User: The target is an archease domain-containing protein from the unclassified Parcubacteria group.

Target sequence: MKQFELLPHTADIRLKVYGRDLKELFINAVKALAFLLKEEVDQKKTRAAQQTVSATSNDIPNLLVDFLSEILTRSEIHNIVYPEVEDMSIQPLRTTHSAEAILIGYPVEKFDRDVKAVTYHEVDIERNDEGMLETLLVFDI

Starting Fv, with VH and VL each numbered sequentially: VH: EVQLQQSGPELVKPGASVKISCKASGYTFLDYLMNWVKQSHGKNLEWIGLINPKKGITRYNQKFKGKATLTVDKSSRTAYMELLSLTSEDSAVYYCARERSYLFYMDVWGAGTTVTVSS VL: DIQMTQTTSSLSASLGDRVTISCRASQDVHDQLHWYQQKPDGTVNLLIFYASTLHSGVPSRFSGSGSGTDYSLTISNLEQEDIATYFCQQTFSEPYTFGGGTKLEIK

In silico complex, binder last:
């Protein structure tokens, strides 16, 4: 089953991301962001130290963008690409939602792309004809 | 030889601001993050935040958002921390400490800058 | 925030002794636990990173151990120059946090 796919465009990057549930959708979105930053990681290099990531938002589509934006910022600060997460959870907090995970990453000398932002543009989590959750993600470059 | 040279002691009035510096030498400045750490009463260490000097991106401990502002001057290989709206609780020794961007520990520390806030 | 606790704030020992300093995290920090030495003059040195890895140039009488939430720094064959305050730090989760420190004195 397809996790994500790159769509045609000229000014920014557009992806569709899929998942059977919200947790899988978020995990596949993390993989998609990592792929944009660095398609191939050096398997012989030592993994970076694991790090927690979290985000909180008023609705689930914005939570996804905020979560990915935190990962992007961490990647840029530390020069690490994060293709994997573990212990992913999405939980309600009174009037908001939170996402939390442990990042698994690899140091890089250079990213393949300069991703400047994860945008809120066109993010809309819906069930498709195959019963999978899907959303569009739009990245500034 | 790797060194972080911090600016000298500061005596300031409540409500004022202060900007302290940390000049790096002996290594590739842009490859290391610069952390800032507060030490209160010669005891408690608190992480203030860090800056990536290559990209200018900052991270702050939530407790210090609005209190501290971190900047760099790439050409002089100098990191700065500005503390705003000073109170007696800001009296402390402030350290800069470098961190290799992907290693997550502080391997070289400056000697500290004492800030004293008094009326 | 992850709280780091060093229960012993002050410790007295004799030259040649073996001493152990404890550090407990409020949750698993995945071995991202580092030890720093602060000399009386304020100088701060990294001793050990990732729980047990000795920093370059640090005497082999220093060692670190532990995992999960419980970590220790051991100094074998205590020397006069080891008079200092020792801090643990976690960098697994932001904000990075330090233990309260353990001041070591020679009798």
């Amino acid at each position: 089953m397809k996790q994500f796919e790159l769509l045609p465009h000229t000014a920014d990057i557009r992806l569709k991301v899929y998942g059977r549930d919200l947790k899988e959708l978020f995990i596949n979105a993390v993989k998609a962001l990592a792929f944009l930053l660095k398609e191939e990681v050096d398997q012989k290099k030592t993994r970076a130290a694991q790090q927690t990531v979290s985000a909180t938002s008023n609705d689930i589509p914005n939570l996804l963008v905020d979560f990915l934006s935190e990962i992007l910022t961490r990647s840029e600060i530390h020069n690490i690409v994060y293709p994997e997460v573990e212990d992913m959870s999405i939980q309600p907090l009174r009037t908001t939602h939170s996402a939390e995970a442990i990042l698994i990453g690899y140091p890089v000398e250079k990213f393949d792309r300069d991703v400047k932002a994860v945008t809120y543009h066109e993010v809309d989590i819906e069930r498709n004809d195959e019963g999978m959750l899907e959303t569009l993600l739009v990245f500034d470059i | 030889e790797v060194q972080l040279q911090q600016s000298g002691p500061e005596l300031v009035k409540p409500g004022a601001s202060v900007k302290i510096s940390c000049k790096a030498s002996g290594y590739t400045f842009l490859d290391y993050l610069m952390n800032w750490v507060k030490q209160s009463h010669g005891k408690n260490l608190e992480w203030i935040g860090l800056i990536n000097p290559k990209k200018g991106i900052t991270r702050y401990n939530q407790k210090f958002k609005g209190k501290a502002t971190l900047t760099v001057d790439k050409s002089s290989r100098t990191a700065y921390m500005e503390l705003l709206s000073l109170t007696s609780e800001d009296s402390a020794v402030y350290y800069c400490a470098r961190e290799r961007s992907y290693l997550f520990y502080m391997d070289v520390w400056g000697a500290g800058t004492t800030v004293t806030v008094s009326s | 925030d992850i709280q780091m606790t060093q229960t012993t704030s002050s410790l007295s020992a004799s030259l040649g002794d073996r001493v152990t300093i404890s550090c407990r995290a409020s949750q698993d920090v995945h071995d991202q636990l580092h030890w720093y030495q602060q000399k009386p003059d304020g100088t701060v040195n990294l001793l050990i990173f990732y729980a047990s890895t000795l920093h370059s140039g640090v005497p082999s009488r220093f060692s670190g151990s532990g995992s999960g939430t419980d970590y220790s720094l051991t100094i074998s064959n205590l020397e006069q120059e080891d008079i200092a305050t020792y801090f643990c730090q976690q960098t697994f989760s932001e904000p990075y946090t330090f233990g309260g420190g353990t001041k070591l004195e020679i009798k």

Advisor: Every structure and outcome here is a computed prediction, not a laboratory measurement.

User: Do VH N52Y and VL F92Y strengthen binding?

Advisor: No, predicted binding stays about the same, so the starting Fv remains the template. The pose changes, though. In CDR-H2, N52 hydrogen-bonds to the target's I77 backbone, and in CDR-L3, F92 lies against target Q50, Q51, T52 and I102. The tyrosines instead meet target E126 and R127 (VH) and R20 (VL).

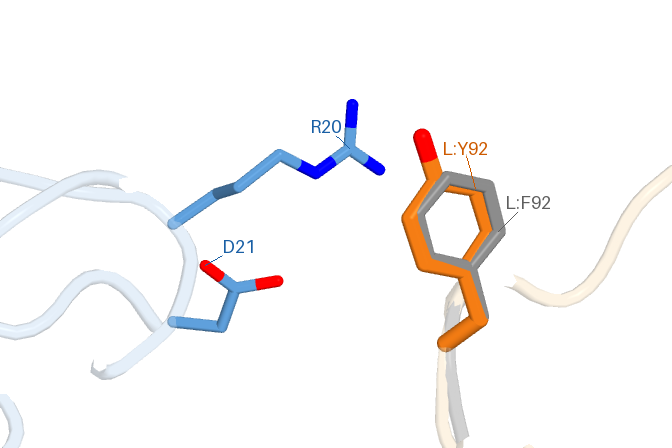
VL F92Y near target R20 and D21, with the old binder overlaid on the new pose (old side chain gray, new orange, target blue). Throughout, dashed lines are the polar contacts of just the one model drawn; the description keeps to bonds found in a majority of the models.

User: Does the mutant with VH R100E and VL F92M enhance binding?

Advisor: Yes, it enhances predicted binding and becomes the template. Flexible M92 gives up packing against target T52 but keeps the other contacts, including the backbone hydrogen bonds. Position 100 in CDR-H3 has no lasting target contact with either charge. The contacts don't reveal which substitution helps.

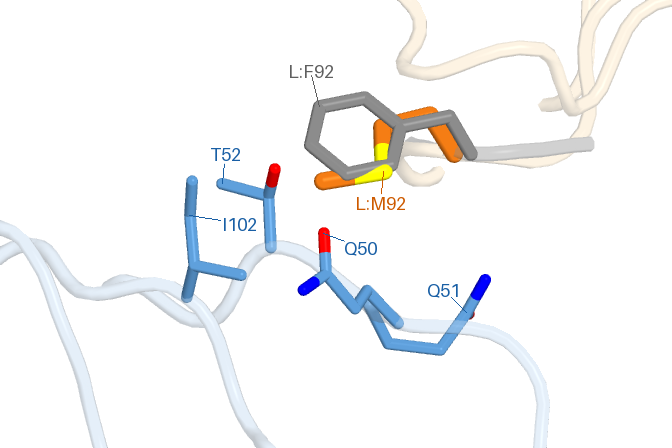
VL F92M with target Q50, Q51, T52 and I102.

User: What verdict would you give VL H30V with VL M92Y?

Advisor: Unfavourable; predicted binding goes down. Position 30 in CDR-L1 only grazes the target either way. Y92 gains packing against target T52 but loses it against Q51 and I102, so a rigid ring may fit less well than methionine.

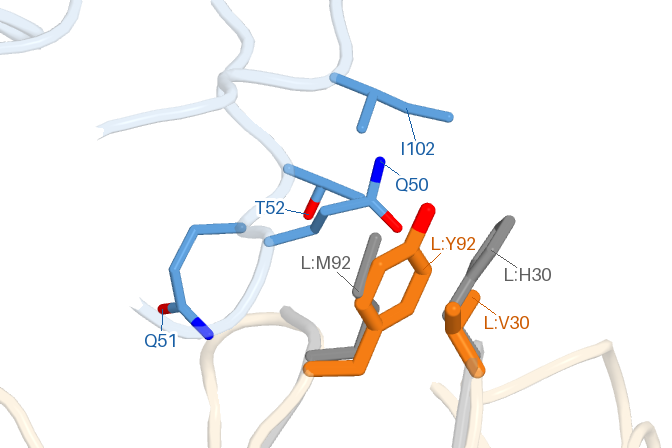
VL M92Y and H30V with target Q50, Q51, T52 and I102.

User: Do VH E99H and S101D in CDR-H3 strengthen binding?

Advisor: Yes, they strengthen predicted binding, and both join the template. D101 keeps serine's backbone hydrogen bond to target H78, packs against H78 and N79, and hydrogen-bonds to N79. Those additions may help, though position 99, still just brushing H78, could contribute.

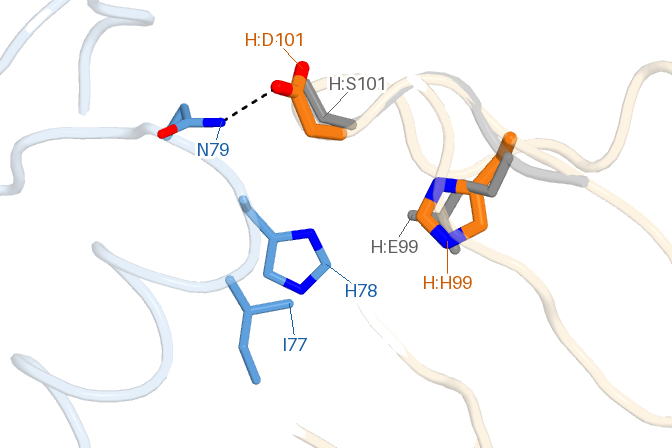
VH S101D and E99H with target I77, H78 and N79.

User: Does the mutant with VH H99Q and D101P enhance binding?

Advisor: Yes, predicted binding improves, making this the template. P101 keeps the contacts with target H78 but drops N79, while Q99 stays marginal. VL M92 and S93 regain contacts with target T52. Proline may steady the loop, though neither substitution is tested alone.

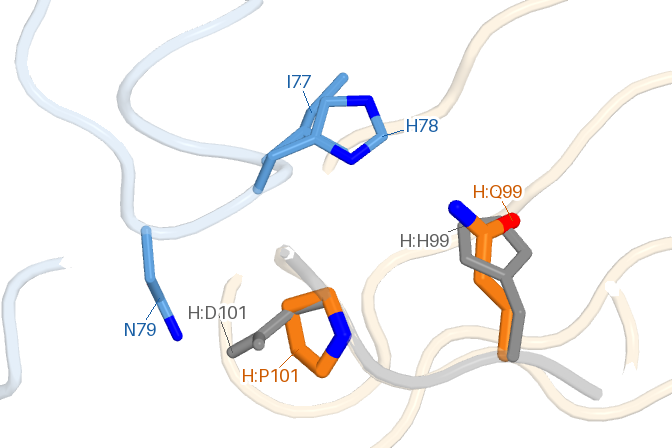
VH D101P and H99Q with target I77, H78 and N79.

User: What is your verdict on VH L50K with K55F, both in CDR-H2?

Advisor: Very unfavourable; predicted binding drops sharply. F55 loses lysine's salt bridge and hydrogen bond to target E76. K50 presses against target I77 and H78, which leucine only skims, and hydrogen-bonds to H78. Meanwhile VH P101 and Y102 lose their hold on H78, suggesting that K50 disturbs CDR-H3.

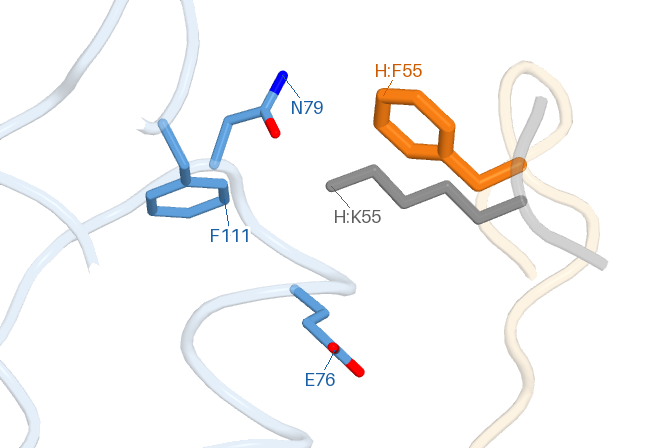
VH K55F with target E76, N79 and F111.

User: Do VH Y102N and VL Y50I strengthen binding?

Advisor: No, predicted binding is about level, so the template stays. In CDR-H3, N102 preserves the backbone bond to target H78 and the packing against I80 and P107. In CDR-L2, I50 loses target A49, which VH F104 now touches. Neither tyrosine seems essential.

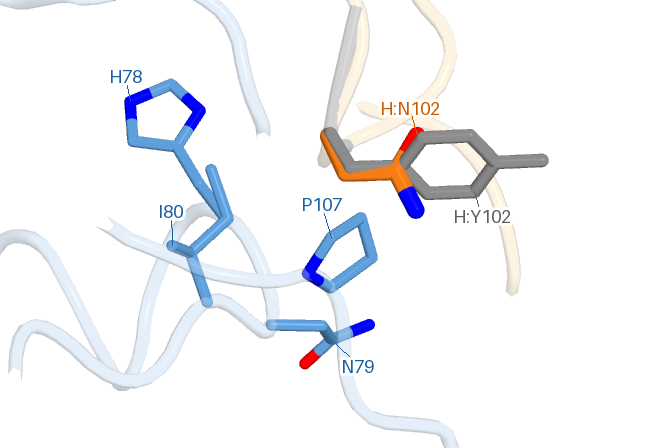
VH Y102N with target H78, N79, I80 and P107.

User: Does the mutant with VH M106F and VL Q32N enhance binding?

Advisor: No, predicted binding is essentially unaltered. Position 106 in CDR-H3 stays clear of the target. In CDR-L1, the shorter N32 keeps the hydrogen bond to the target's Q50 backbone but loses A49 and Q51, apparently at little cost.

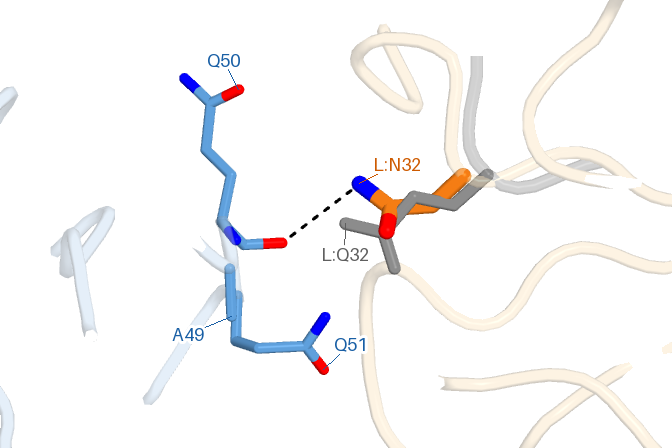
VL Q32N with target A49, Q50 and Q51.

User: How would you judge VH F104Y with VL M92I?

Advisor: Unfavourable; predicted binding falls. In CDR-H3, Y104 keeps phenylalanine's packing against target Q51, H78 and I80, adding A49 and a hydrogen bond to Y82. However, branched I92 loses packing against target T52 and I102, and VL Q32 loses A49 and Q51. Those losses may outweigh the gains.

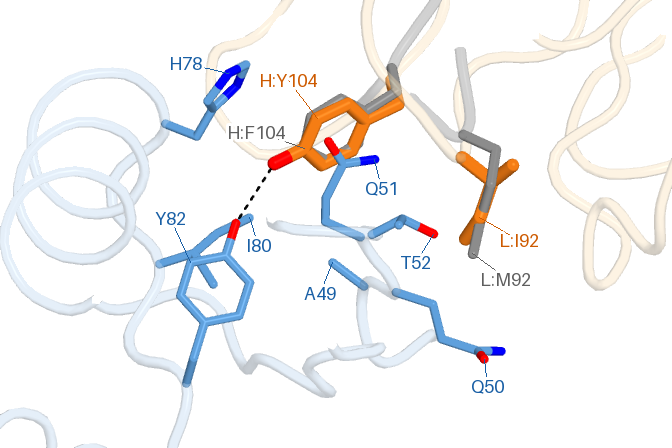
VH F104Y and VL M92I with target A49, Q50, Q51, T52, H78, I80 and Y82.

User: Do VH K55R and F104M strengthen binding?

Advisor: No, predicted binding gets weaker. R55 keeps the salt bridge to target E76 but not the hydrogen bond to its backbone. M104 no longer reaches target I80, perhaps because it covers less surface than a flat ring.

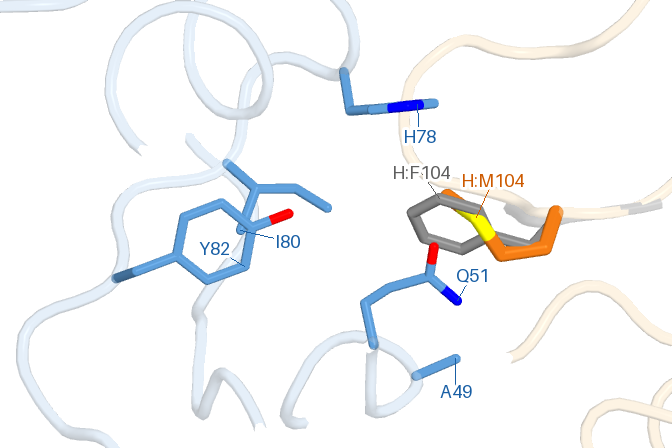
VH F104M with target A49, Q51, H78, I80 and Y82.

User: Does the mutant with VL Q32N and Y96W enhance binding?

Advisor: No, predicted binding hardly moves. N32 again keeps only its bond to target Q50, and in CDR-L3, W96 just grazes Q51, much like tyrosine. VL M92 and S93 lose some contacts with target T52, which seem dispensable here.

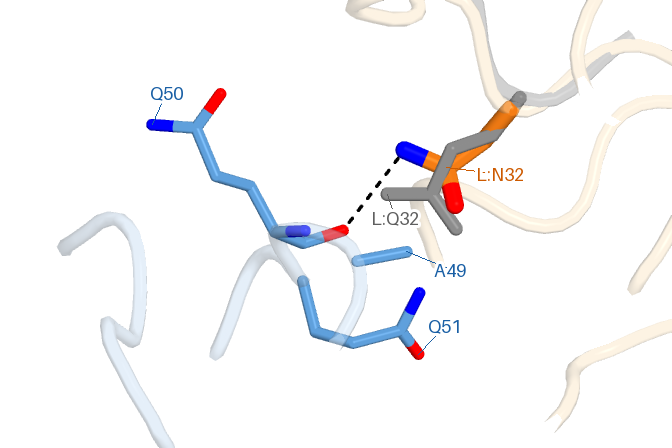
VL Q32N with target A49, Q50 and Q51.

User: What verdict would you give VH N52Q with K55R?

Advisor: Neutral; predicted binding is flat. R55 forms salt bridges with target E76 and D114. Q52 trades asparagine's bond to the target's I77 backbone for one to the E76 backbone, perhaps replacing the bond lysine supplied.

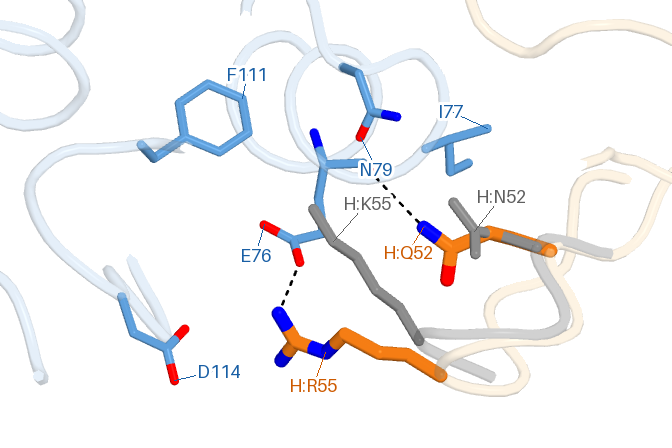
VH K55R and N52Q with target E76, I77, N79, F111 and D114.

User: Do VH Y102P and VL Q32N strengthen binding?

Advisor: No, predicted binding stays about the same. P102 still packs against target I80 and P107, but proline has no backbone NH, and the bond to H78 disappears, as does VH P101's. A new hydrogen bond from VH Q99 to H78 may compensate. N32 behaves as before.

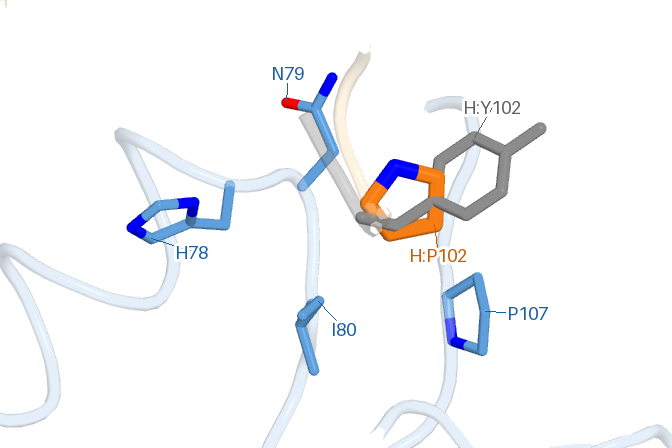
VH Y102P with target H78, N79, I80 and P107.

User: Does the mutant with VH P101Q and VL Y96H enhance binding?

Advisor: No, it reduces predicted binding. Q101 keeps proline's contacts with target H78 and adds a hydrogen bond to N79, but VH Y102 loses its backbone bond to H78. H96 remains peripheral. A looser CDR-H3 is one possible explanation.

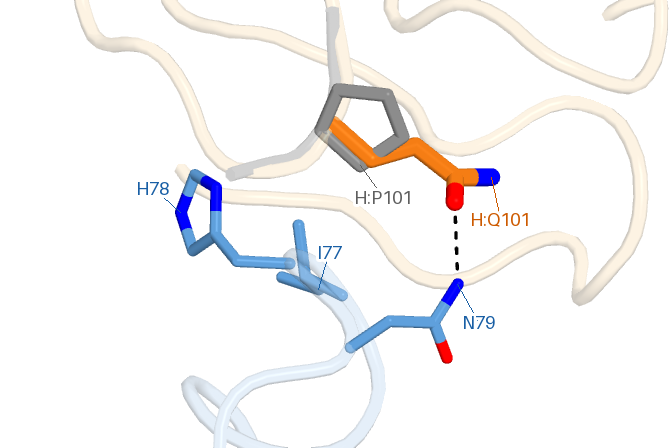
VH P101Q with target I77, H78 and N79.

User: What is your verdict on VH L50S with P101Y?

Advisor: Very unfavourable; predicted binding falls steeply. The template's L50 and P101 both sit by target H78, but the mutant has no reliably modelled pose, so contacts cannot explain the drop.

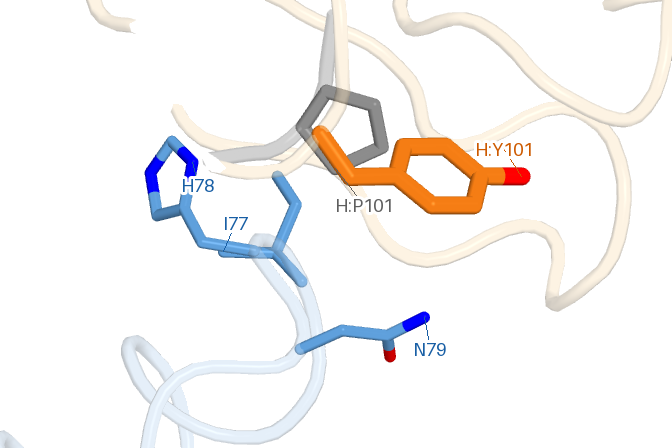
VH P101Y with target I77, H78 and N79.

User: Do VH L50A and VL S93N strengthen binding?

Advisor: No, predicted binding weakens. The smaller A50 no longer brushes target H78, and VH Y102 loses its backbone bond there. In CDR-L3, N93 still packs against target T52 but loses serine's hydrogen bond. That bond is also missing in neutral mutants, making L50A the likelier cause.

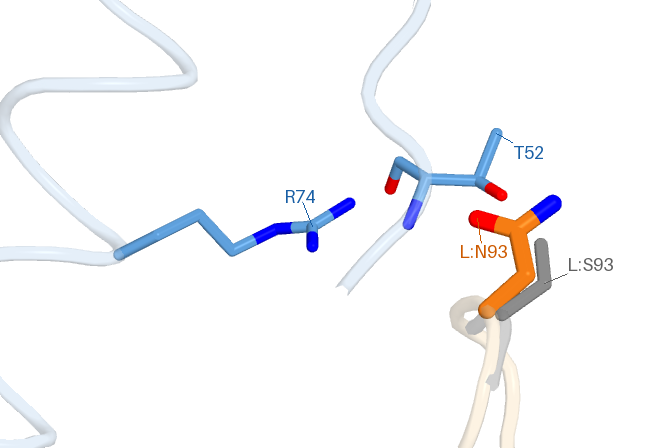
VL S93N with target T52 and R74.

User: Does the mutant with VH L50W and K55H enhance binding?

Advisor: No, it greatly reduces predicted binding, and the pose changes. W50 lies against target R127 rather than I77 and H78, while H55 loses E76 and finds no steady partner. Extra bulk and the lost charge may both contribute.

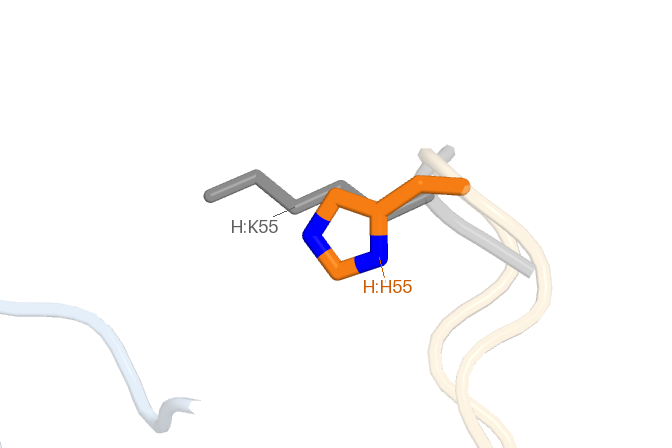
VH K55H, with the old binder overlaid on the new pose and no target residue near enough to draw.

User: Which design is best overall?

Advisor: The template carrying VH E99Q, R100E and S101P with VL F92M. It has a confidently modelled interface and is predicted to bind far better than the start.

Final Fv: VH: EVQLQQSGPELVKPGASVKISCKASGYTFLDYLMNWVKQSHGKNLEWIGLINPKKGITRYNQKFKGKATLTVDKSSRTAYMELLSLTSEDSAVYYCARQEPYLFYMDVWGAGTTVTVSS VL: DIQMTQTTSSLSASLGDRVTISCRASQDVHDQLHWYQQKPDGTVNLLIFYASTLHSGVPSRFSGSGSGTDYSLTISNLEQEDIATYFCQQTMSEPYTFGGGTKLEIK

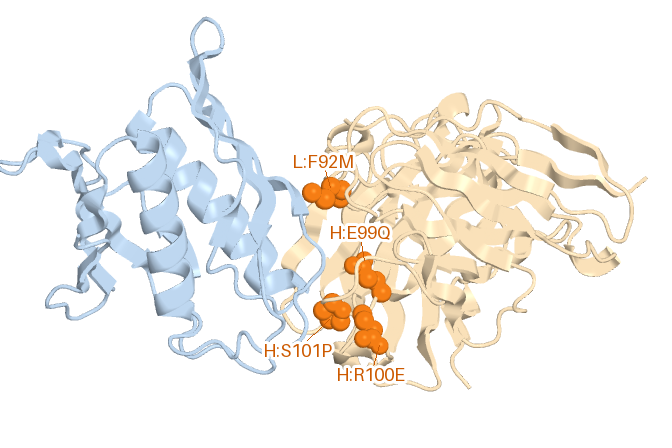
The final complex, with the target pale blue, the binder pale orange and side chains that differ from the start as orange spheres.

User: What does this target want from a binder?

Advisor: The predictions favour a grip on two patches. Around target E76 to I80, they favour lysine at VH 55 for the acidic E76, N52 bonding to the backbone, and hydrophobic VH L33 and I57 against I77. Compact P101 suits H78, with F104 spanning Q51, H78 and I80. Despite its light contact, leucine is favoured at VH 50, since every mutant replacing it fares worse.

Along target Q50 to T52, they favour backbone hydrogen bonds from VL T91 and M92, with methionine's flexible chain reaching target I102. VH 102 and 106 and VL 32 and 50 appear tolerant.

The predictions argue against replacing VH L50, removing the positive charge at VH 55, putting larger residues at VH 101, or using tyrosine or isoleucine at VL 92. Because all substitutions come in pairs, these single-position preferences remain inferences.